# Side-chain choices in a nanobody against a bacterial DUF2442 protein

The surface in question belonged to a bacterial DUF2442 domain-containing protein. It was made mostly of loops, bordered by a short piece of strand and part of a helix, and it mixed hydrophobic side chains with polar and charged ones. The binder was a nanobody (VHH) of 125 residues.

Target sequence: MKPHHHVSDLKFENDFLIVTIDGETKRYALKEISPILLNAPTAARNIFDISPSGYGIHWPVLDEDISIDGLLGIRHAPHRKKESALSNRLAQ

Starting nanobody sequence: QVQLVESGGGVVQTGDSLMLSCTVSGHISSIFALGWFRQTPRKQREFVAAITTDEDYTIYGNSVKGRFTVSRDNAKNMVYLRMNSLKPEDTAVYFCAVYGRVPDDGLNLSNPDYWGQGTQVTVSS

Folding the sequences together gives this model.
Amino acid sequence: MKPHHHVSDLKFENDFLIVTIDGETKRYALKEISPILLNAPTAARNIFDISPSGYGIHWPVLDEDISIDGLLGIRHAPHRKKESALSNRLAQ
Amino acid sequence: QVQLVESGGGVVQTGDSLMLSCTVSGHISSIFALGWFRQTPRKQREFVAAITTDEDYTIYGNSVKGRFTVSRDNAKNMVYLRMNSLKPEDTAVYFCAVYGRVPDDGLNLSNPDYWGQGTQVTVSS
Repeated sequence: MKPHHHVSDLKFENDFLIVTIDGETKRYALKEISPILLNAPTAARNIFDISPSGYGIHWPVLDEDISIDGLLGIRHAPHRKKESALSNRLAQ
Repeated sequence: QVQLVESGGGVVQTGDSLMLSCTVSGHISSIFALGWFRQTPRKQREFVAAITTDEDYTIYGNSVKGRFTVSRDNAKNMVYLRMNSLKPEDTAVYFCAVYGRVPDDGLNLSNPDYWGQGTQVTVSS
């Protein structure tokens, strides 16, 4: 099954999250998307797992999750963020 | 070249413990983290555990959390995986992994830079 989104090249610059989603590089201010990431130690926020299913990014040291559809502003009825299930998918 | 050699695999019974070790050698400009993955023939590789070299953060896959412990020996460039309360579902080839990226570029746990050859762990009922 094809992943929901293709996510790559995640990094942090000047309190922004930079990430490539479906071939387009996006830039998000951390203060708008995650105060936890904004205020985190650099080493902790630089450890992440991009879900191979393409639904989200998990920061295991911080226990923080960001959905890809949430970053893109996509709304869908019944889909919920998969905080626990996403953690179970880290090794795929 | 970087070389990763796993050891400690074998056949054990449900409920047993086993310790895997991995020696990392060769030329790496830096090692940011060391970890373990596992694979069965019909599944993609599954993240098991990792430990960072800078802050000693440990990270575990949910299926092993509370049962497995990752550790390292700084002086010997070795990483260990202690596996307790083993289950038949833990049967897999276990791979040592090295993450050689610098911290400011981020560490995607699903994408290590180097892999070992693997060691078989088989847990009998």

Residues were numbered sequentially along each chain, without an antibody numbering scheme. All structures and effects described here came from computation, and none was confirmed by experiment. Each candidate was built on the running best and compared with it, beginning with the starting nanobody, which the model could not place on the target with confidence.

## The CDR3 loop and CDR2 position 57

The first candidate carried Leu107Asp in the binder's CDR3, where the leucine had no contacts that could be trusted. The substitution left the predicted hold on the target looser than that of the running best. The variant had no reliable placement either, so the cost of trading a hydrophobic side chain for a charge could not be traced to any contact.

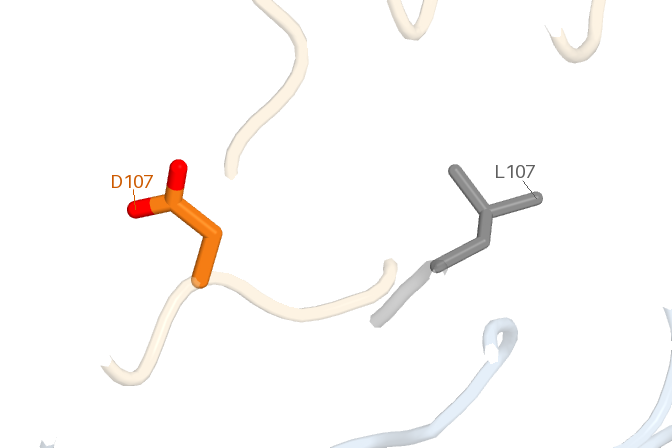
Leu107Asp, with the old binder laid onto the new pose, the old side chain in gray and the new one in orange; target residues, blue in these close-ups, were too distant to be drawn here. Only one of the repeated predictions is pictured each time, with dashes for its possible hydrogen bonds; the discussion ignores those that don't recur across predictions.

Next came Asn108Tyr, at the neighboring binder position, whose partners were equally uncertain. Predicted binding by this variant trailed that of the running best. The larger, aromatic side chain did not settle the nanobody into a definite position.

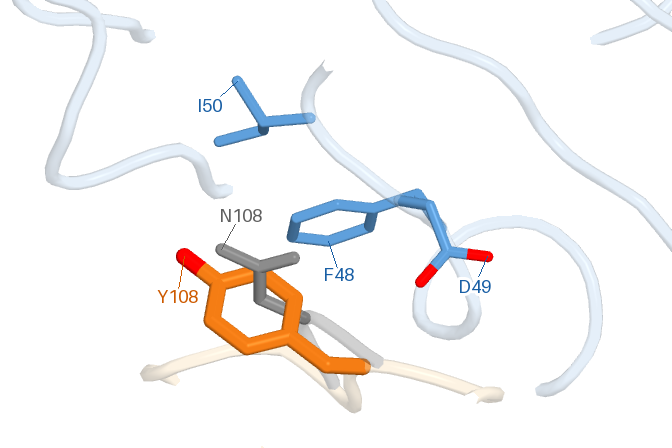
Asn108Tyr, shown with target Phe48, Asp49 and Ile50.

Asn108Thr replaced the same asparagine with a small, branched polar residue. This binder was a weaker hit than the running best in the prediction. Its placement also remained uncertain, leaving no structural explanation.

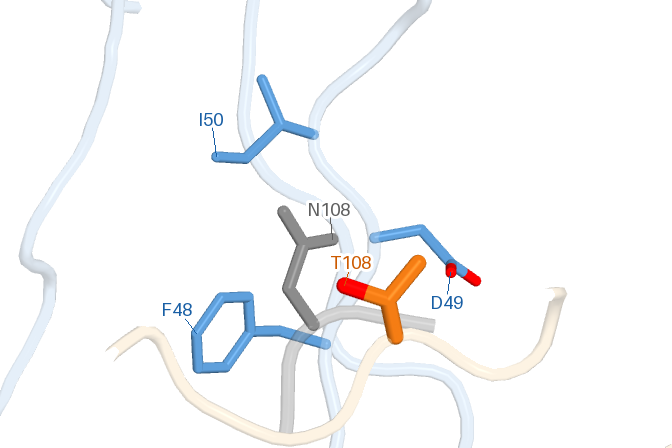
Asn108Thr beside target Phe48, Asp49 and Ile50.

Another candidate combined Tyr57Pro in CDR2 with Pro103Val and Asn108Val in CDR3, all at residues with no established contacts. It was expected to bind less avidly than the running best. Adding a proline to one loop and removing one from another could have changed the shape of both, but no dependable complex emerged and no single substitution could be blamed.

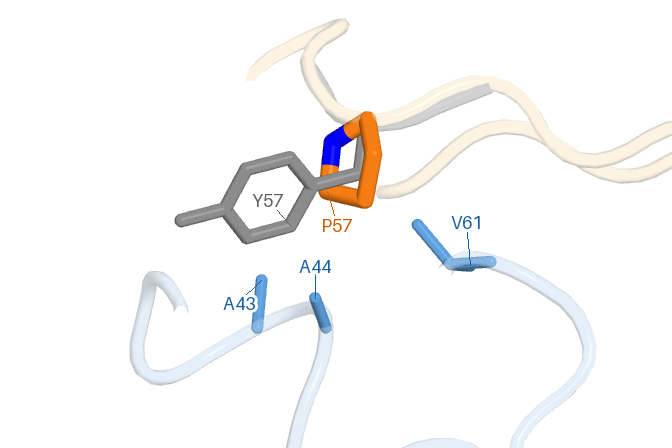
Tyr57Pro with target Ala43, Ala44 and Val61, the old binder laid onto the new pose.

Leu109Phe put an aromatic ring in place of a binder leucine that likewise had no known partners. According to the model, it probably impaired binding. The complex was still too uncertain to show why, and the starting sequence remained the running best.

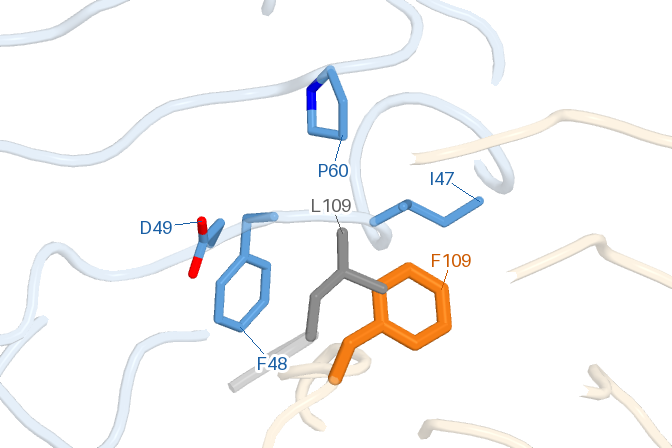
Leu109Phe among target Ile47, Phe48, Asp49 and Pro60.

Gly106Met added a side chain to a CDR3 position that had neither a side chain nor any assignable contacts. From what the model said, it likely enhanced binding by a large margin. The nanobody now sat in a well-defined position, with Met106 against target Leu10, Phe12, Asn46 and Phe48. The methionine plausibly covered a largely hydrophobic patch, and losing the flexibility of glycine may also have helped the loop hold its shape. Gly106Met was carried forward.

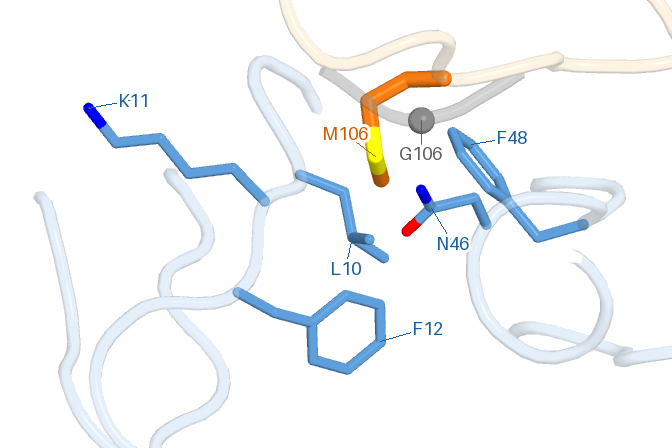
Gly106Met with target Leu10, Lys11, Phe12, Asn46 and Phe48.

## The binder residues facing target Asn46 to Phe48

The next candidate carried Ile59Trp, Asn108Tyr and Leu109Gln. In the running best, binder Ile59 and Leu109 both rested on target Ile47 and Pro60, while binder Asn108 lay against target Phe48. Leu109 also shared a backbone hydrogen bond with Phe48.

Together, the substitutions left the modelled hold far looser, and the nanobody no longer had a reliable position. Enlarging one aliphatic residue and making the other polar may have spoiled the fit around target Ile47, although the three effects could not be separated.

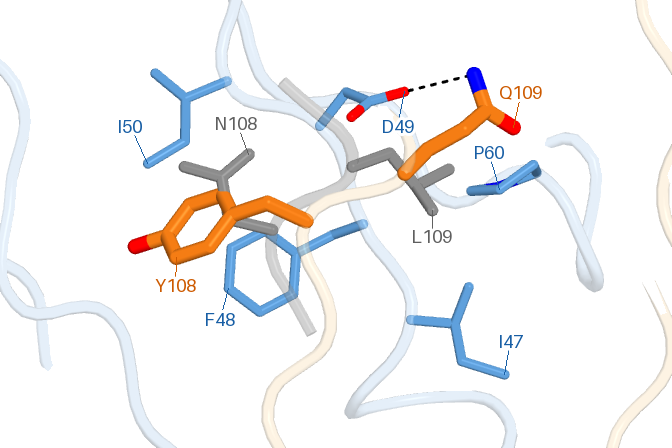
Leu109Gln and Asn108Tyr with target Ile47, Phe48, Asp49, Ile50 and Pro60.

Leu107Ala shortened a binder residue that contacted target Ile47 and formed backbone-to-backbone hydrogen bonds with target Asn46 and Phe48. Computed binding by the variant fell short of the running best.

Ala107 kept the hydrogen bonds and still touched Ile47. Elsewhere, binder Phe32 reached target Ala43 and Asn46, and binder Thr52 met Ile47, while binder Tyr57 lost contact with Ile47. A methyl group probably buried too little of the isoleucine, despite the added contacts nearby.

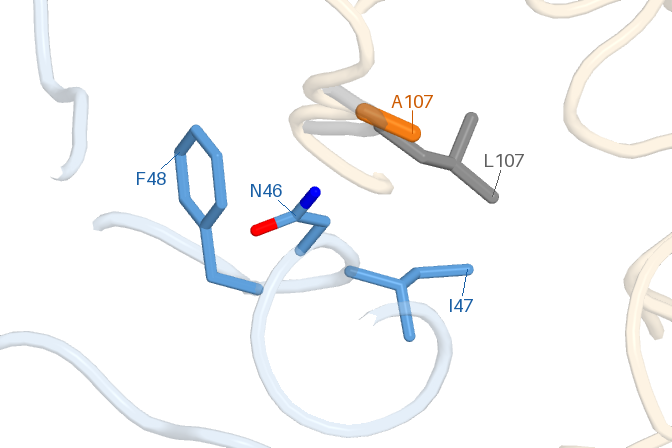
Leu107Ala opposite target Asn46, Ile47 and Phe48.

Leu107Trp enlarged that same leucine, the one resting on target Ile47. The resulting binder was predicted to be a much weaker hit than the running best. The backbone hydrogen bonds survived, but neither Trp107 nor binder Tyr57 packed against Ile47. The indole was presumably too bulky to sit where the leucine had, which suggested that backbone pairing needed a well-fitting side chain alongside it.

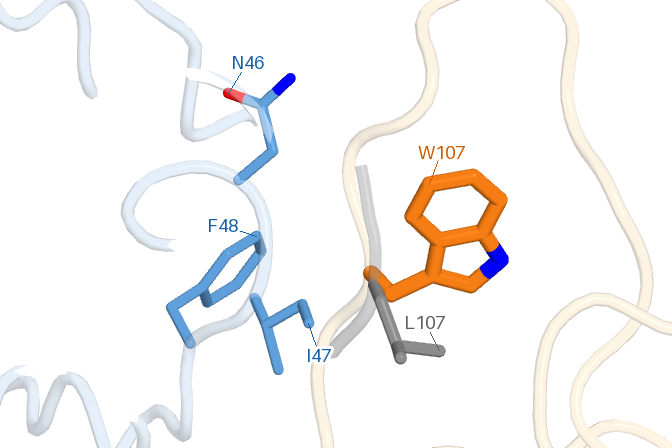
Leu107Trp opposite target Asn46, Ile47 and Phe48.

Leu109Pro altered the binder residue that lay on target Ile47 and Pro60 and paired with the backbone of Phe48. This variant was expected to bind far less avidly than the running best, and the model could no longer place it with confidence. Proline has no amide hydrogen to donate and restricts backbone angles, so it may have disrupted the pairing with Phe48 as well as removing the leucine's packing.

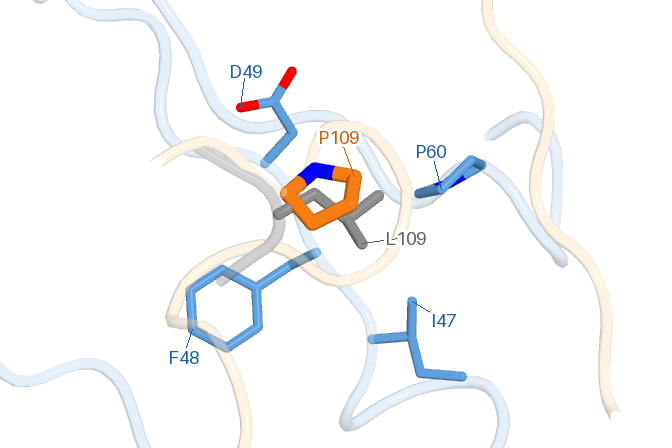
Leu109Pro with target Ile47, Phe48, Asp49 and Pro60, the variant laid onto the earlier design's pose.

Leu107Val returned to the binder leucine that touched target Ile47 and bonded to the backbone on either side of it. In the model, this substitution probably improved binding. Val107 preserved all those interactions, and binder Phe32 gained contacts with target Ala43, Asn46 and Ile47, while binder Tyr57 again lost Ile47.

Valine favors an extended backbone, which would suit this strand-like pairing, and it offers more hydrophobic surface than alanine without the bulk of tryptophan. Since Phe32 had also gained contacts in the alanine variant, its involvement alone was an unlikely explanation. Leu107Val joined Gly106Met in the running best.

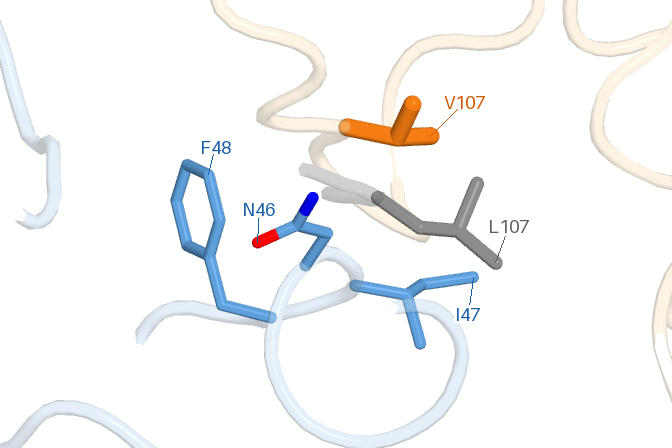
Leu107Val opposite target Asn46, Ile47 and Phe48.

## The surface around target Leu10

The following candidate combined Leu34Met, Asp105Tyr and Met106Ala. Binder Leu34, in CDR1, had no consistent contact with the target, and binder Asp105 made a hydrogen bond involving backbone with target Asn46. Met106 by now touched target Leu10, Lys11, Phe12, Asn46 and Phe48. From what the model said, the combination likely enhanced binding.

Tyr105 gave up the bond to Asn46 and lay against target Asp9 and Lys11. Ala106 lost Lys11 and Phe12 but kept the other contacts and gained a backbone hydrogen bond with Leu10. Binder Tyr57 also reached target Pro41, while Met34 made no lasting contact.

The smaller residue at 106 may have let the backbones approach as the tyrosine covered the adjacent surface. Methionine's length was evidently dispensable in this setting, but none of the substitutions could be credited alone. All three were carried forward.

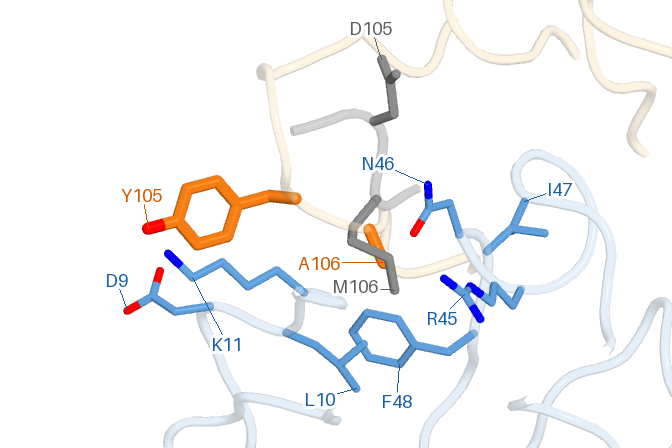
Met106Ala and Asp105Tyr with target Asp9, Leu10, Lys11, Asn46 and Phe48 among the residues drawn.

## The flanks of CDR3 and the CDR2 face

Arg101Leu removed a positive charge from a binder residue with no persistent target contact. It left the predicted hold about as it was. Leu101 did not engage the target either, which probably explained the indifference. Binder Asp54 gained a contact with target Ala43 and binder Tyr57 lost Pro41, and the running best stayed unchanged.

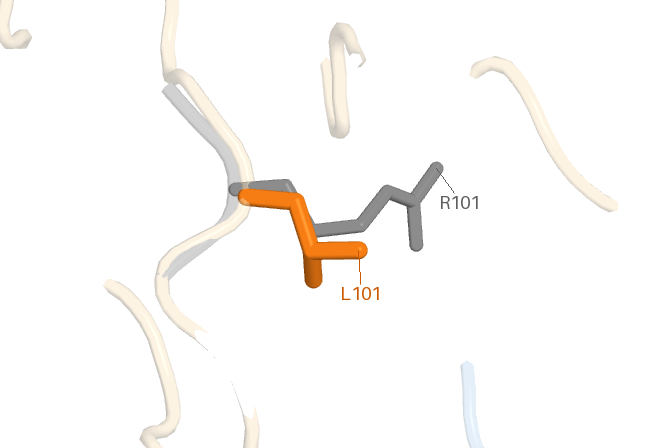
Arg101Leu, with no target residue near enough to be drawn.

Asn108Arg lengthened and charged the binder residue lying against target Phe48. Predicted binding by this variant resembled that of the running best. Arg108 kept Phe48, reached target Asp49 and Ile50, and formed a salt bridge with Asp49, all for no clear benefit. The cost of desolvating the charges and ordering a long side chain may have offset the new interactions. The asparagine was retained.

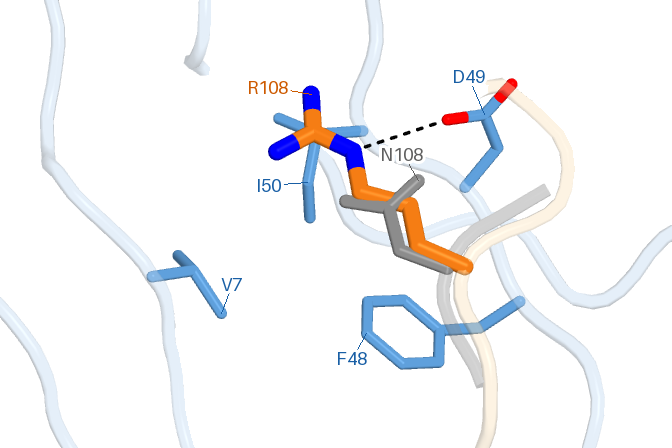
Asn108Arg with target Val7, Phe48, Asp49 and Ile50.

Tyr57Ile, Asp104Thr and Ala106Val came together in the next candidate. Binder Tyr57 had covered target Pro41, Ala43, Ala44 and Val61, while binder Asp104 only grazed target Leu10, Lys11 and Phe12. Ala106 had paired with the backbone of Leu10 and packed against Leu10, Asn46 and Phe48.

This binder was computed to be a far weaker hit than the running best, with no trustworthy placement. Isoleucine may have failed to replace the broad tyrosine ring. Valine, which unlike alanine or methionine branches right beside the backbone, may have crowded Leu10. Neither idea was tested separately, and a role for Asp104Thr could not be excluded.

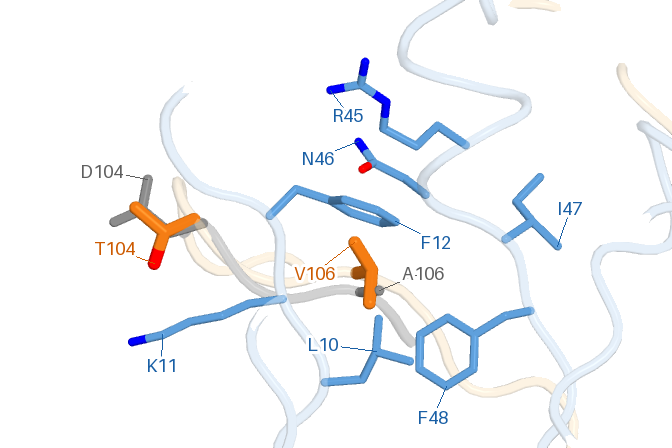
Ala106Val and Asp104Thr with target Leu10, Lys11, Phe12, Asn46 and Phe48 among the residues drawn.

Another candidate joined Asp54Glu to Arg101Leu and Asn108Arg. Binder Asp54 had only brushed target Ala43, Arg101 had no stable partner, and Asn108 touched target Phe48. The variant was expected to bind about as well as the running best and was not adopted. Glu54 stayed marginal, Leu101 stayed out of contact, and Arg108 again met Phe48, Asp49 and Ile50, with the same salt bridge. Combining them revealed no cooperative gain.

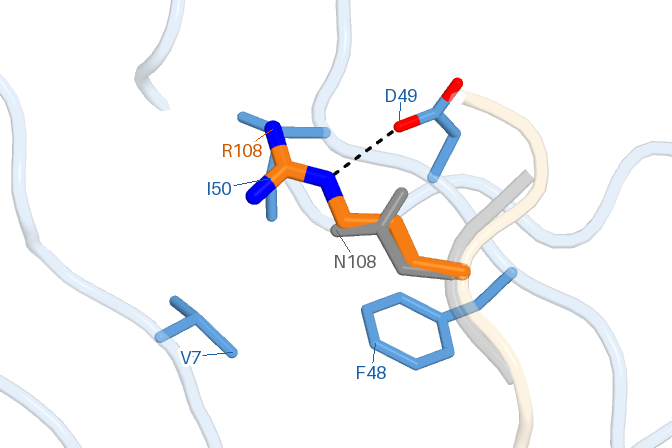
Asn108Arg in the combined variant, with target Val7, Phe48, Asp49 and Ile50.

Asp54Glu was also tried alone, extending the CDR2 side chain that skimmed target Ala43. By the model's estimate, it probably made no difference to binding. Glu54 touched Ala43 just as lightly, so an extra methylene with the same charge apparently mattered little at this edge. The aspartate stayed.

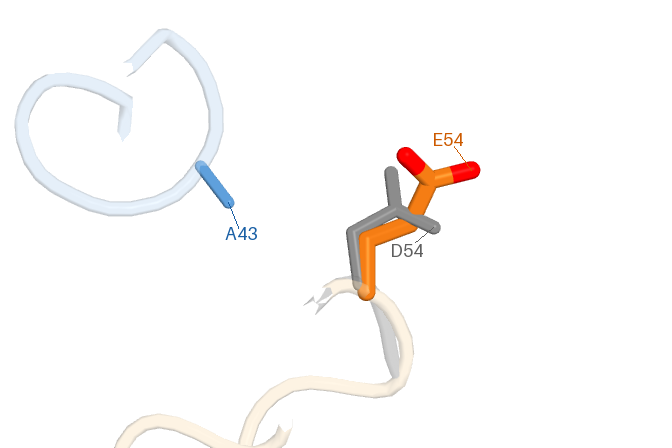
Asp54Glu beside target Ala43.

## What the target asked of a binder

The best design overall was the candidate that introduced Leu34Met, Asp105Tyr and Met106Ala on top of Leu107Val, leaving alanine in place of the original Gly106. It had a confidently modelled interface and was predicted to bind far better than the starting nanobody.

Final nanobody sequence: QVQLVESGGGVVQTGDSLMLSCTVSGHISSIFAMGWFRQTPRKQREFVAAITTDEDYTIYGNSVKGRFTVSRDNAKNMVYLRMNSLKPEDTAVYFCAVYGRVPDYAVNLSNPDYWGQGTQVTVSS

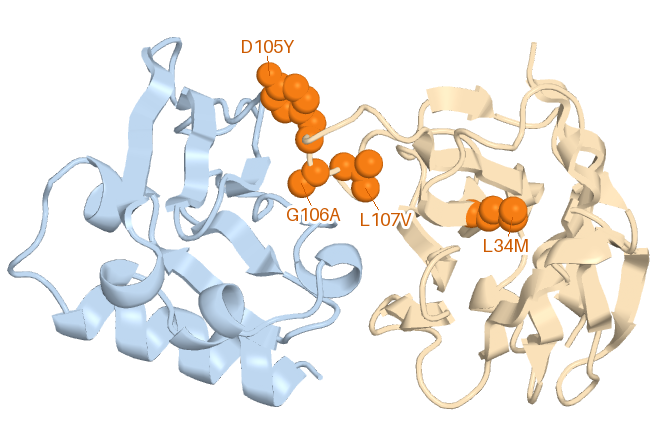
The whole final complex, with the target in pale blue, the binder in pale orange and the side chains that differ from the start as orange spheres.

The predictions favored a CDR3 that paired its backbone with the target's: binder 106 with target Leu10, binder 107 with Asn46 and Phe48, and binder 109 with Phe48. Position 106 did well with methionine or, alongside Tyr105 over target Asp9 and Lys11, with alanine. Position 107 called for a medium-sized aliphatic side chain against target Ile47, with valine ahead of leucine. Leucine remained the preferred residue at 109, next to Ser110 and its hydrogen bond to target Asp49.

Aromatic and aliphatic residues from the other loops completed the modelled interface. Binder Phe32 covered target Ala43, Asn46 and Ile47, binder Ile59 covered Ile47, Pro60 and Val61, and binder Tyr57 spanned Pro41, Ala43, Ala44 and Val61. None of these three was varied alone, so their exact requirements remained open.

The predictions argued against glycine at 106, against alanine or tryptophan at 107, and against proline at 109. Aspartate at 107, tyrosine or threonine at 108 and phenylalanine at 109 also fared worse, though alone they were tried only on the poorly placed starting design. The substitutions at 54 and 101 and the salt bridge from 108 offered no predicted gain. What the model favored most consistently was an intact backbone pairing with closely fitted hydrophobic side chains around target Ile47.